Engineer: The target is a thioesterase domain-containing protein from Mycena: MGLAFYQEGMVMKKSSIHFCLPPTLRHTRCLPFTLRWPGYTHILHKQTLSLIDPDTGRHVTYGRLAQQVAQIFSAFIERFGDDFDGGRGGIRLGPKAVTFHNLRLHQVYVRDGRVLEAEVSYTRRN

The starting nanobody, numbered sequentially along its chain, is: QVQLVESGGGLVQAGDSLRLSCAASGLTSSTYELGWFRQAPGREREFVASITWNNTEYYGTDSVKGRFAISRDNAKNTMYLQMNSLKPEDTAVYYCAASAKGIKRKRADYWGQGTQVTVSS

Co-folded model of the target and the binder:
């Protein structure tokens, strides 16, 4: 279930709370989500996410949104993990470095009034 | 036999827009990822953008960020690259590409013949 991604309680505490949009986006049904990871700056992931929960027909909760973001990060690591660009300050992804299970989602927010992004931390494996 | 046929290239002026098309045929499934690479004279081939069968988009370097948009029409097996605010450094041969395993920075399974895009100042 990818639960480690938001097990630290912040997103879990908000899991049933509706995701709060800026007033100018109150009726928006979808927004682009982008992901760029340090050390993988040659790849921008862009995907339109629905802000409408398909089960209820209402705006998504934090929990529902976190599930979508978790799937994106997991897929990104699986696909591009071995394409580390070697850049200074980059964070290597993959089975012997930072894996999906080492990530923690702190929040999803709207950047520049039009794009979803995620604030994510990581731990290193040993 | 997989065939990828590019069209829409040409000569344009800086600041213009251009739309490239890639017609795909012979793919064994609809789940292939389609993408664009480009190669300028004397340079290595460079990943531009790709799109999965379910419309997840990937974009290459910051130099194309925000100016190019990829899309696909699965009913027509055709992929498009909308290029806006073109610059002389966008001058290159643009190649359509396809992969069953996903397109990476320098790798794809199948390649088109390329279409020339020339941007004059």
């Amino acid at each position: 279930m990818g639960l480690a991604f938001y097990q630290e309680g912040m997103v879990m505490k908000k899991s049933s709370i509706h995701f709060c949009l800026p007033p100018t986006l109150r009726h928006t049904r979808c927004l682009p989500f982008t992901l760029r990871w340090p050390g993988y700056t040659h790849i921008l992931h862009k995907q339109t996410l629905s802000l409408i929960d398909p089960d209820t027909g209402r705006h998504v909760t934090y929990g529902r949104l976190a599930q979508q973001v978790a799937q994106i990060f997991s897929a990104f690591i699986e696909r591009f993990g071995d394409d580390f660009d070697g850049g200074r300050g980059g964070i290597r992804l993959g089975p012997k470095a930072v894996t999906f299970h080492n990530l923690r989602l702190h929040q999803v927010y709207v950047r520049d009034g039009r794009v979803l992004e995620a604030e994510v931390s990581y731990t290193r494996r040993n | 036999q997989v065939q990828l046929v590019e069209s829409g290239g040409g000569l344009v002026q800086a600041g213009d827009s251009l739309r490239l098309s890639c017609a795909a045929s012979g793919l064994t499934s609809s789940t292939y990822e389609l993408g664009w690479f480009r190669q300028a004279p004397g340079r290595e081939r460079e990943f531009v953008a790709s799109i999965t069968w379910n419309n997840t988009e990937y974009y290459g370097t910051d130099s194309v960020k925000g100016r190019f948009a990829i899309s696909r029409d699965n009913a027509k097996n055709t992929m498009y690259l909308q290029m806006n605010s073109l610059k002389p450094e966008d001058t290159a041969v643009y190649y359509c590409a396809a992969s069953a395993k996903g397109i990476k920075r320098k790798r794809a399974d199948y390649w088109g013949q390329g279409t020339q895009v020339t941007v004059s100042s």

Analyst: All structures and binding changes here are a prediction model's estimates, not laboratory measurements.

Engineer: What do Glu57Ile and Tyr58Trp do in the binder's CDR2?

Analyst: The pair ranks far worse than the start, which remains the reference. Glu57 makes a backbone hydrogen bond with the target's Lys46, while Tyr58 rests against its His45, Arg79 and Phe80. The variant has no reliable binding pose. Tryptophan may be too bulky there, though either mutation could be responsible.

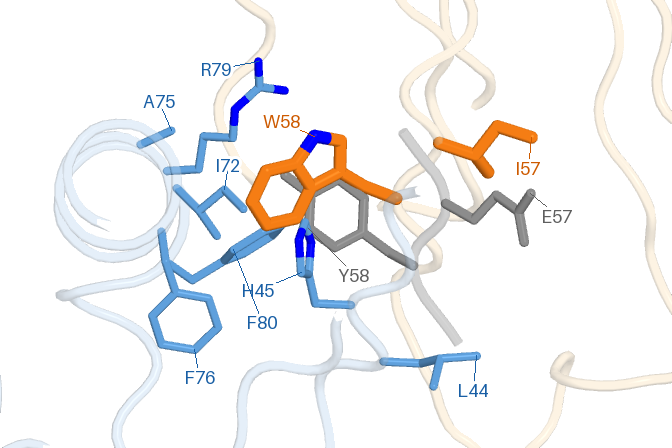
Tyr58Trp and Glu57Ile near target His45, Arg79 and Phe80, with old side chains gray, new ones orange and target residues blue. These views use one predicted model apiece and draw its polar contacts as dashes; some don't hold up in repeat predictions, and the text doesn't count them.

Engineer: What about Tyr59Lys in CDR2 with Lys104Arg in CDR3?

Analyst: The predicted effect is strongly negative. Tyr59 pairs its backbone with target Leu44 and lies against Leu44 and Lys46, while Lys104 hydrogen-bonds to the target's Arg79 backbone. No dependable pose remains, perhaps because lysine replaces a ring with a positive charge beside Lys46.

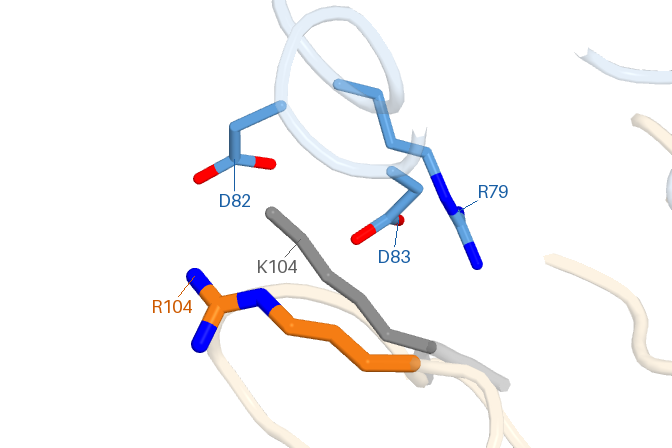
Lys104Arg with target Arg79, Asp82 and Asp83.

Engineer: Next come Glu33Leu in CDR1, and Gly102Asp and Arg105Pro in CDR3.

Analyst: They score far below the reference. Glu33 forms a salt bridge with target Arg79, Gly102 grazes that arginine, and Arg105 leans on target His42. Leucine cannot keep the bridge and proline restricts the loop, either of which might explain why the variant's placement is uncertain.

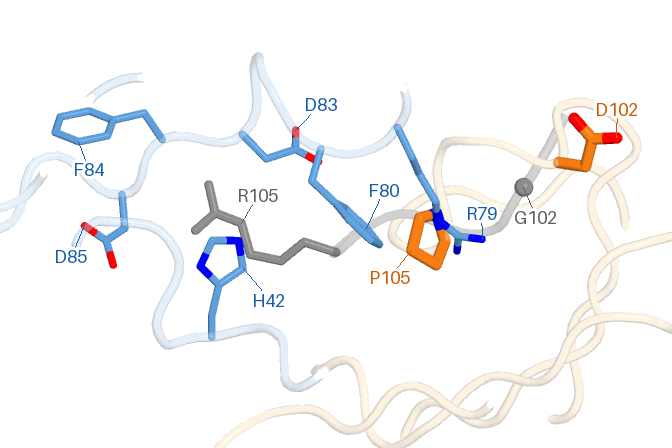
Arg105Pro and Gly102Asp near target His42, Arg79 and Asp83.

Engineer: And Glu57Trp with Tyr59Asp?

Analyst: These are expected to reduce affinity sharply, with no convincing pose. Both original residues bond through their backbones to the target strand carrying Leu44 and Lys46. Aspartate is a poor partner for leucine and generally disfavors strand geometry, so it may disturb that pairing.

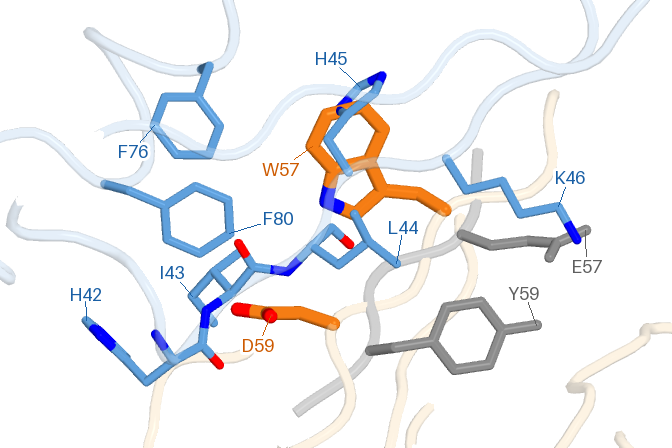
Tyr59Asp and Glu57Trp beside target Leu44, His45 and Lys46.

Engineer: How do Glu33Asp, Trp53Arg and Ser99Asp fare, one in each CDR?

Analyst: This step ranks better and becomes the reference. The shorter Asp33 keeps the salt bridge to target Arg79. Trp53 had no stable contact, Arg53 sits near the like-charged Arg79, and position 99 makes no lasting contact either way.

Elsewhere, binder Thr52 now meets Arg79, and Tyr58 adds target Ile43 and Phe76. Binder Asp62 and Lys65 lose their attractive and repulsive encounters with target Arg36, and Ile103 loses its backbone bond to Arg79. Closer packing may explain the gain, but no single mutation can be credited.

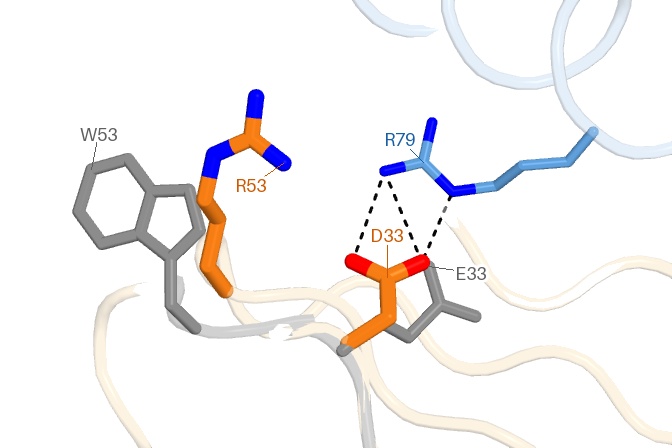
Glu33Asp and Trp53Arg around target Arg79.

Engineer: From there, what happens with Arg53Glu and Glu57Tyr?

Analyst: The variant is far inferior by the score and cannot be placed with confidence. Glu53 would remove the like-charge pairing with target Arg79, which sounds helpful, but Tyr57 also alters the residue bonded to target Lys46. The contacts don't settle the cause.

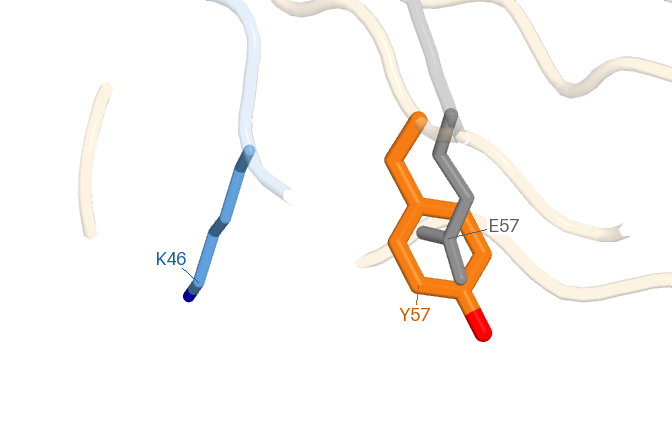
Glu57Tyr beside target Lys46.

Engineer: Suppose Asp33Glu comes with Thr52Gln and Ile103Gln.

Analyst: That ranks far worse, without a trustworthy pose. In the reference, Asp33 bridges to target Arg79, Thr52 presses against it, and Ile103 brushes Arg79 and Phe80. Glutamate made that bridge in the starting design, so the trouble may be crowding from lengthening positions 33 and 52 together.

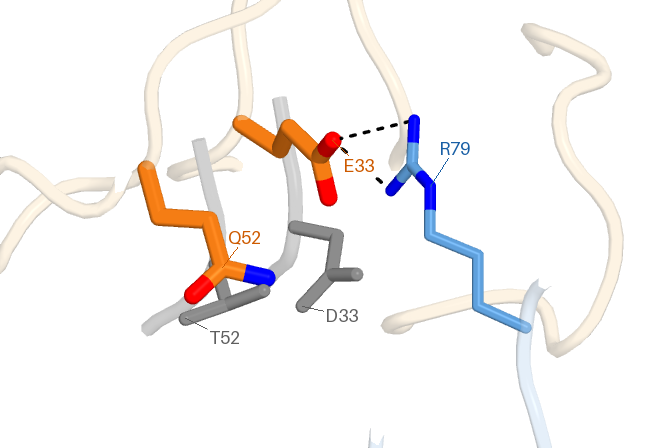
Asp33Glu and Thr52Gln around target Arg79.

Engineer: What of Ser50Val, Asn54Gly and Tyr59Phe, all in CDR2?

Analyst: They score below the reference. Val50 loses serine's faint touch on target Phe80, and position 54 has no stable contact before or after. Phe59 keeps the backbone bond and packing with target Leu44 but loses Lys46.

Binder Glu57 gains a salt bridge to Lys46, and Ile103 regains its bond to Arg79. However, binder Phe47, Thr52 and Tyr58 lose packing on target Ile43, Arg79 and Phe76, respectively. The lost packing seems to outweigh the added polar bonds.

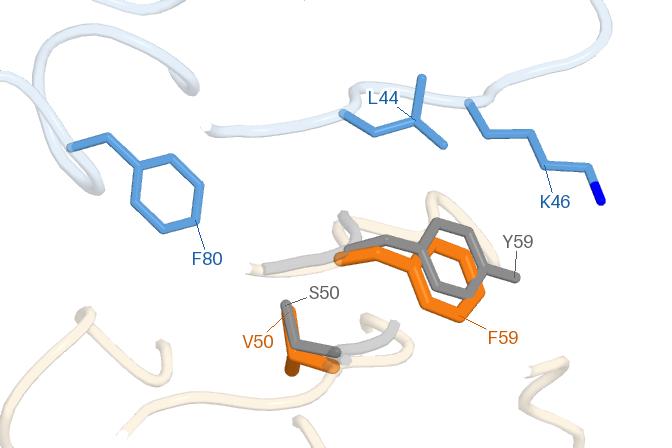
Tyr59Phe and Ser50Val with target Leu44, Lys46 and Phe80.

Engineer: How about Thr52Glu and Tyr58Glu?

Analyst: Predicted affinity falls steeply, and no clear pose emerges. Thr52 lies against target Arg79, while Tyr58 nestles among Ile43, His45, Phe76, Arg79 and Phe80. Acids might attract the arginine, but glutamate probably cannot replace a ring in such hydrophobic surroundings.

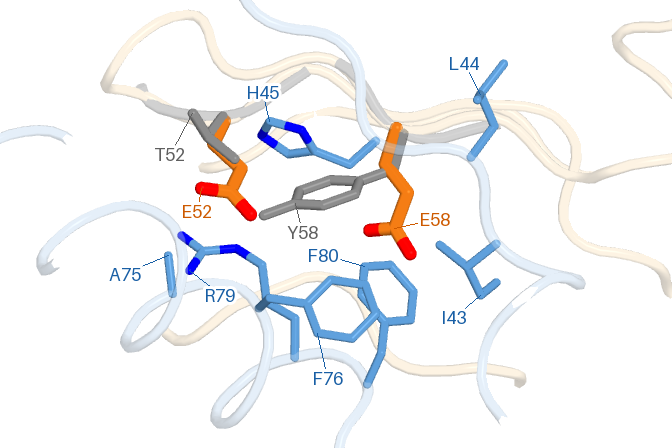
Tyr58Glu and Thr52Glu near target Ile43, Phe76, Arg79 and Phe80.

Engineer: And Thr52Ile and Tyr58Leu, together with Lys104Arg?

Analyst: This step also ranks far worse, with its docking unresolved. Leucine is hydrophobic but lacks the flat face Tyr58 offers the target's aromatic residues, so shape may matter too. Isoleucine adds bulk where Thr52 meets target Arg79. Lys104 only skims target Glu78, Arg79 and Phe80, leaving arginine's role unclear.

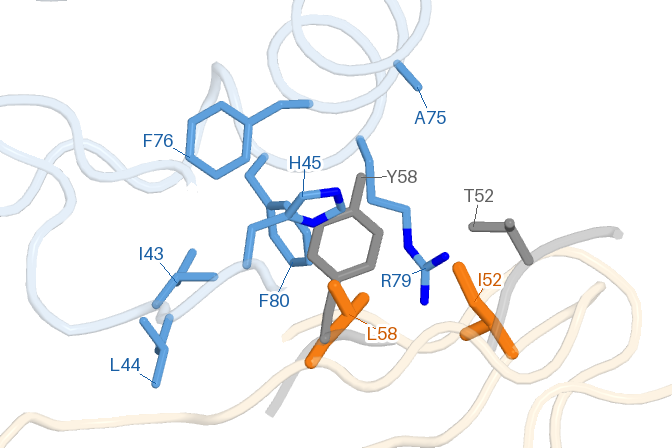
Tyr58Leu and Thr52Ile near target His45, Phe76, Arg79 and Phe80.

Engineer: What do Thr56His and Glu57Asp give?

Analyst: The predicted effect is heavily negative, and the pose becomes unreliable. Thr56 touches and hydrogen-bonds to target Gln47, next to Glu57's backbone bond with Lys46. Histidine may crowd that spot, or aspartate may weaken the strand pairing despite preserving the charge.

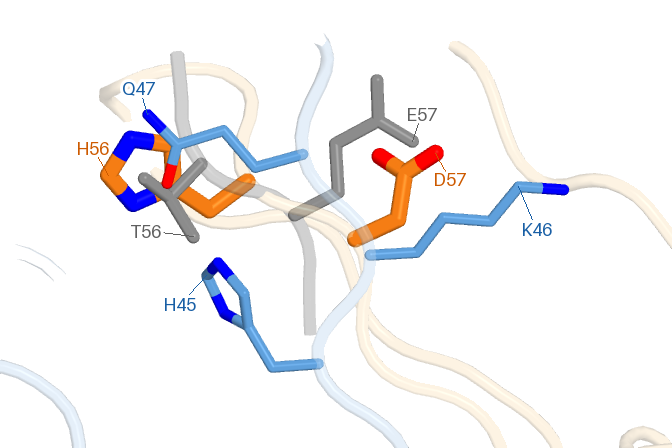
Thr56His and Glu57Asp along target His45, Lys46 and Gln47.

Engineer: What about Thr52Ser and Thr56Gly?

Analyst: The pair scores far above the reference and replaces it. Ser52 only grazes target Arg79, where threonine packed. Gly56 gives up threonine's hydrogen bond and packing with target Gln47, lightly touching His45, Lys46 and Gln47 instead. The backbone of binder Asn54 now bonds to Gln47, while binder Lys65 leaves target Leu44. Smaller residues may let CDR2 settle better against the strand, though their separate effects are unknown.

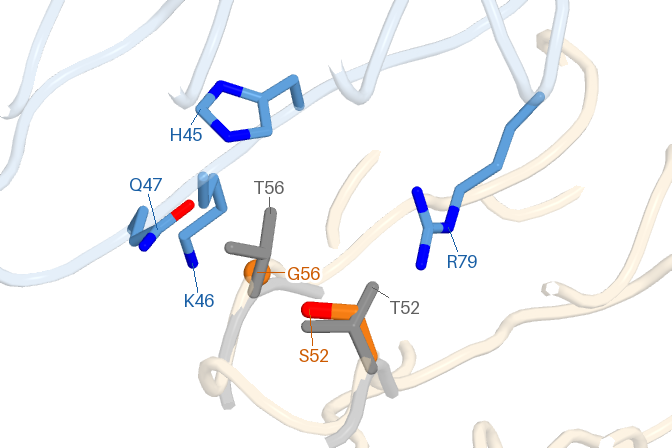
Thr56Gly and Thr52Ser with target His45, Lys46, Gln47 and Arg79.

Engineer: On that design, how do Glu57Gln, Tyr59Arg and Ile103Met perform?

Analyst: They are expected to reduce affinity greatly, and yield no credible pose. Glu57 and Tyr59 bond to and pack against target Lys46 and Leu44, respectively, while Ile103 has only glancing contact with Arg79 and Phe80. Removing an acid and adding a base near Lys46 could be electrostatically unfavorable.

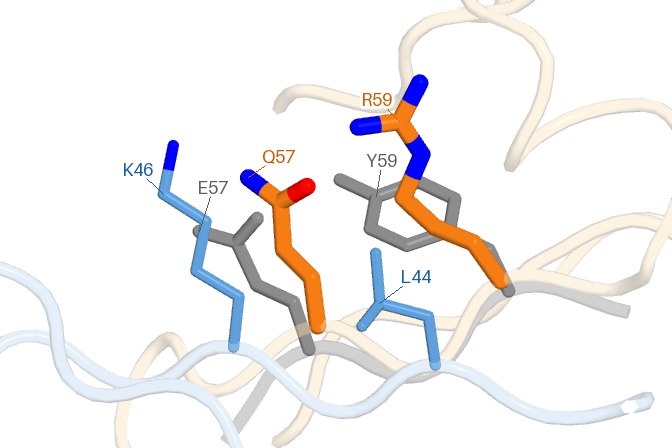
Tyr59Arg and Glu57Gln beside target Leu44 and Lys46.

Engineer: And Asp33Asn, Gly56Asn and Glu57Asp?

Analyst: By the score they are far inferior, with no well-defined pose. Asn33 lacks the charge for a salt bridge with target Arg79, Asn56 restores bulk near Gln47, and Asp57 shortens the side chain lying against Lys46. Any of these could contribute.

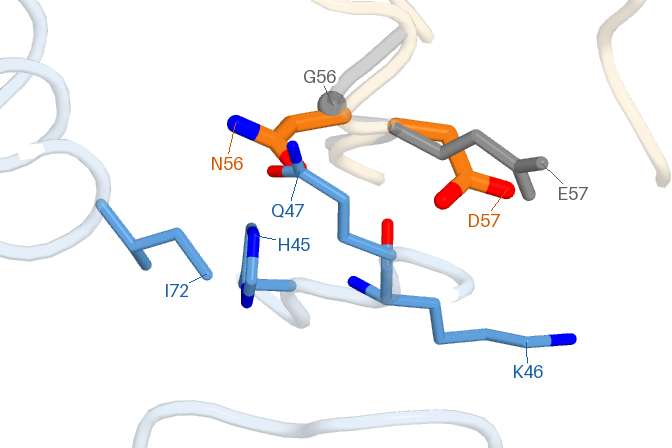
Glu57Asp and Gly56Asn near target His45, Lys46 and Gln47.

Engineer: What happens with Asp33Glu and Tyr58Lys?

Analyst: The variant ranks far worse, and its position on the target is uncertain. Glu33 retains the charge that Asp33 presents to target Arg79. Lys58 is the likelier culprit, since it removes the ring from among Ile43, Phe76 and Phe80 and brings positive charge near Arg79.

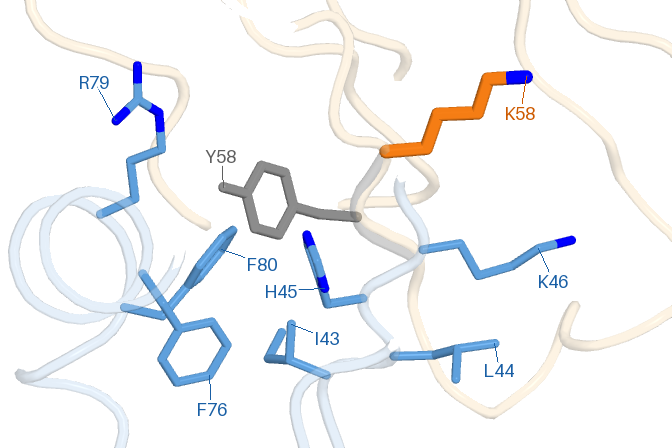
Tyr58Lys among target Ile43, His45, Phe76, Arg79 and Phe80.

Engineer: Which design comes out best overall?

Analyst: The one carrying Glu33Asp, Thr52Ser, Trp53Arg, Thr56Gly and Ser99Asp. It ranks far better than the start and has a confidently predicted interface: QVQLVESGGGLVQAGDSLRLSCAASGLTSSTYDLGWFRQAPGREREFVASISRNNGEYYGTDSVKGRFAISRDNAKNTMYLQMNSLKPEDTAVYYCAADAKGIKRKRADYWGQGTQVTVSS

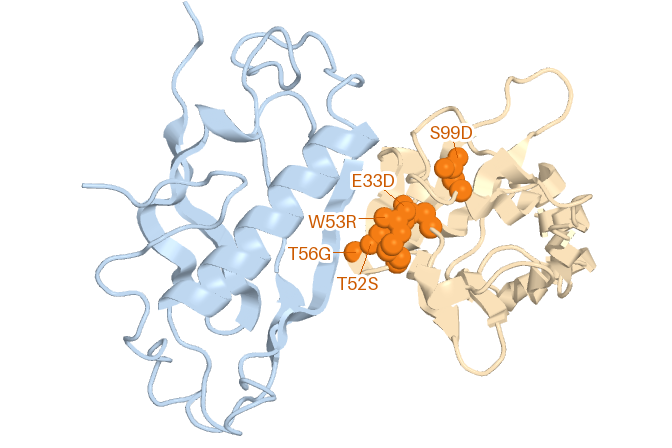
The final complex, with the target pale blue, the binder pale orange and side chains that differ from the start as orange spheres.

Engineer: So what does this target want from a binder?

Analyst: The predictions favor backbone pairing along the target's His42 to Gln47 stretch. Binder Asn54, Glu57, Tyr59 and Thr61 bond to Gln47, Lys46, Leu44 and His42, respectively. Binder Tyr58 spans that strand and the helix bearing Phe76, Arg79 and Phe80, supported by framework Phe47 on target Ile43 and Phe80, and by Arg105 on target His42, Phe80 and Asp83.

They also favor an acid at binder position 33 facing target Arg79, with aspartate in the best designs. Glutamate is preferred at 57, tyrosine at 58, an aromatic ring at 59, and small residues at 52 and 56.

The changes to avoid appear to be added bulk at 52 or 56, a charge at 59, a neutral residue at 33, and replacing Glu57 or Tyr58. Every step combines mutations, so these preferences are inferences from groups of changes.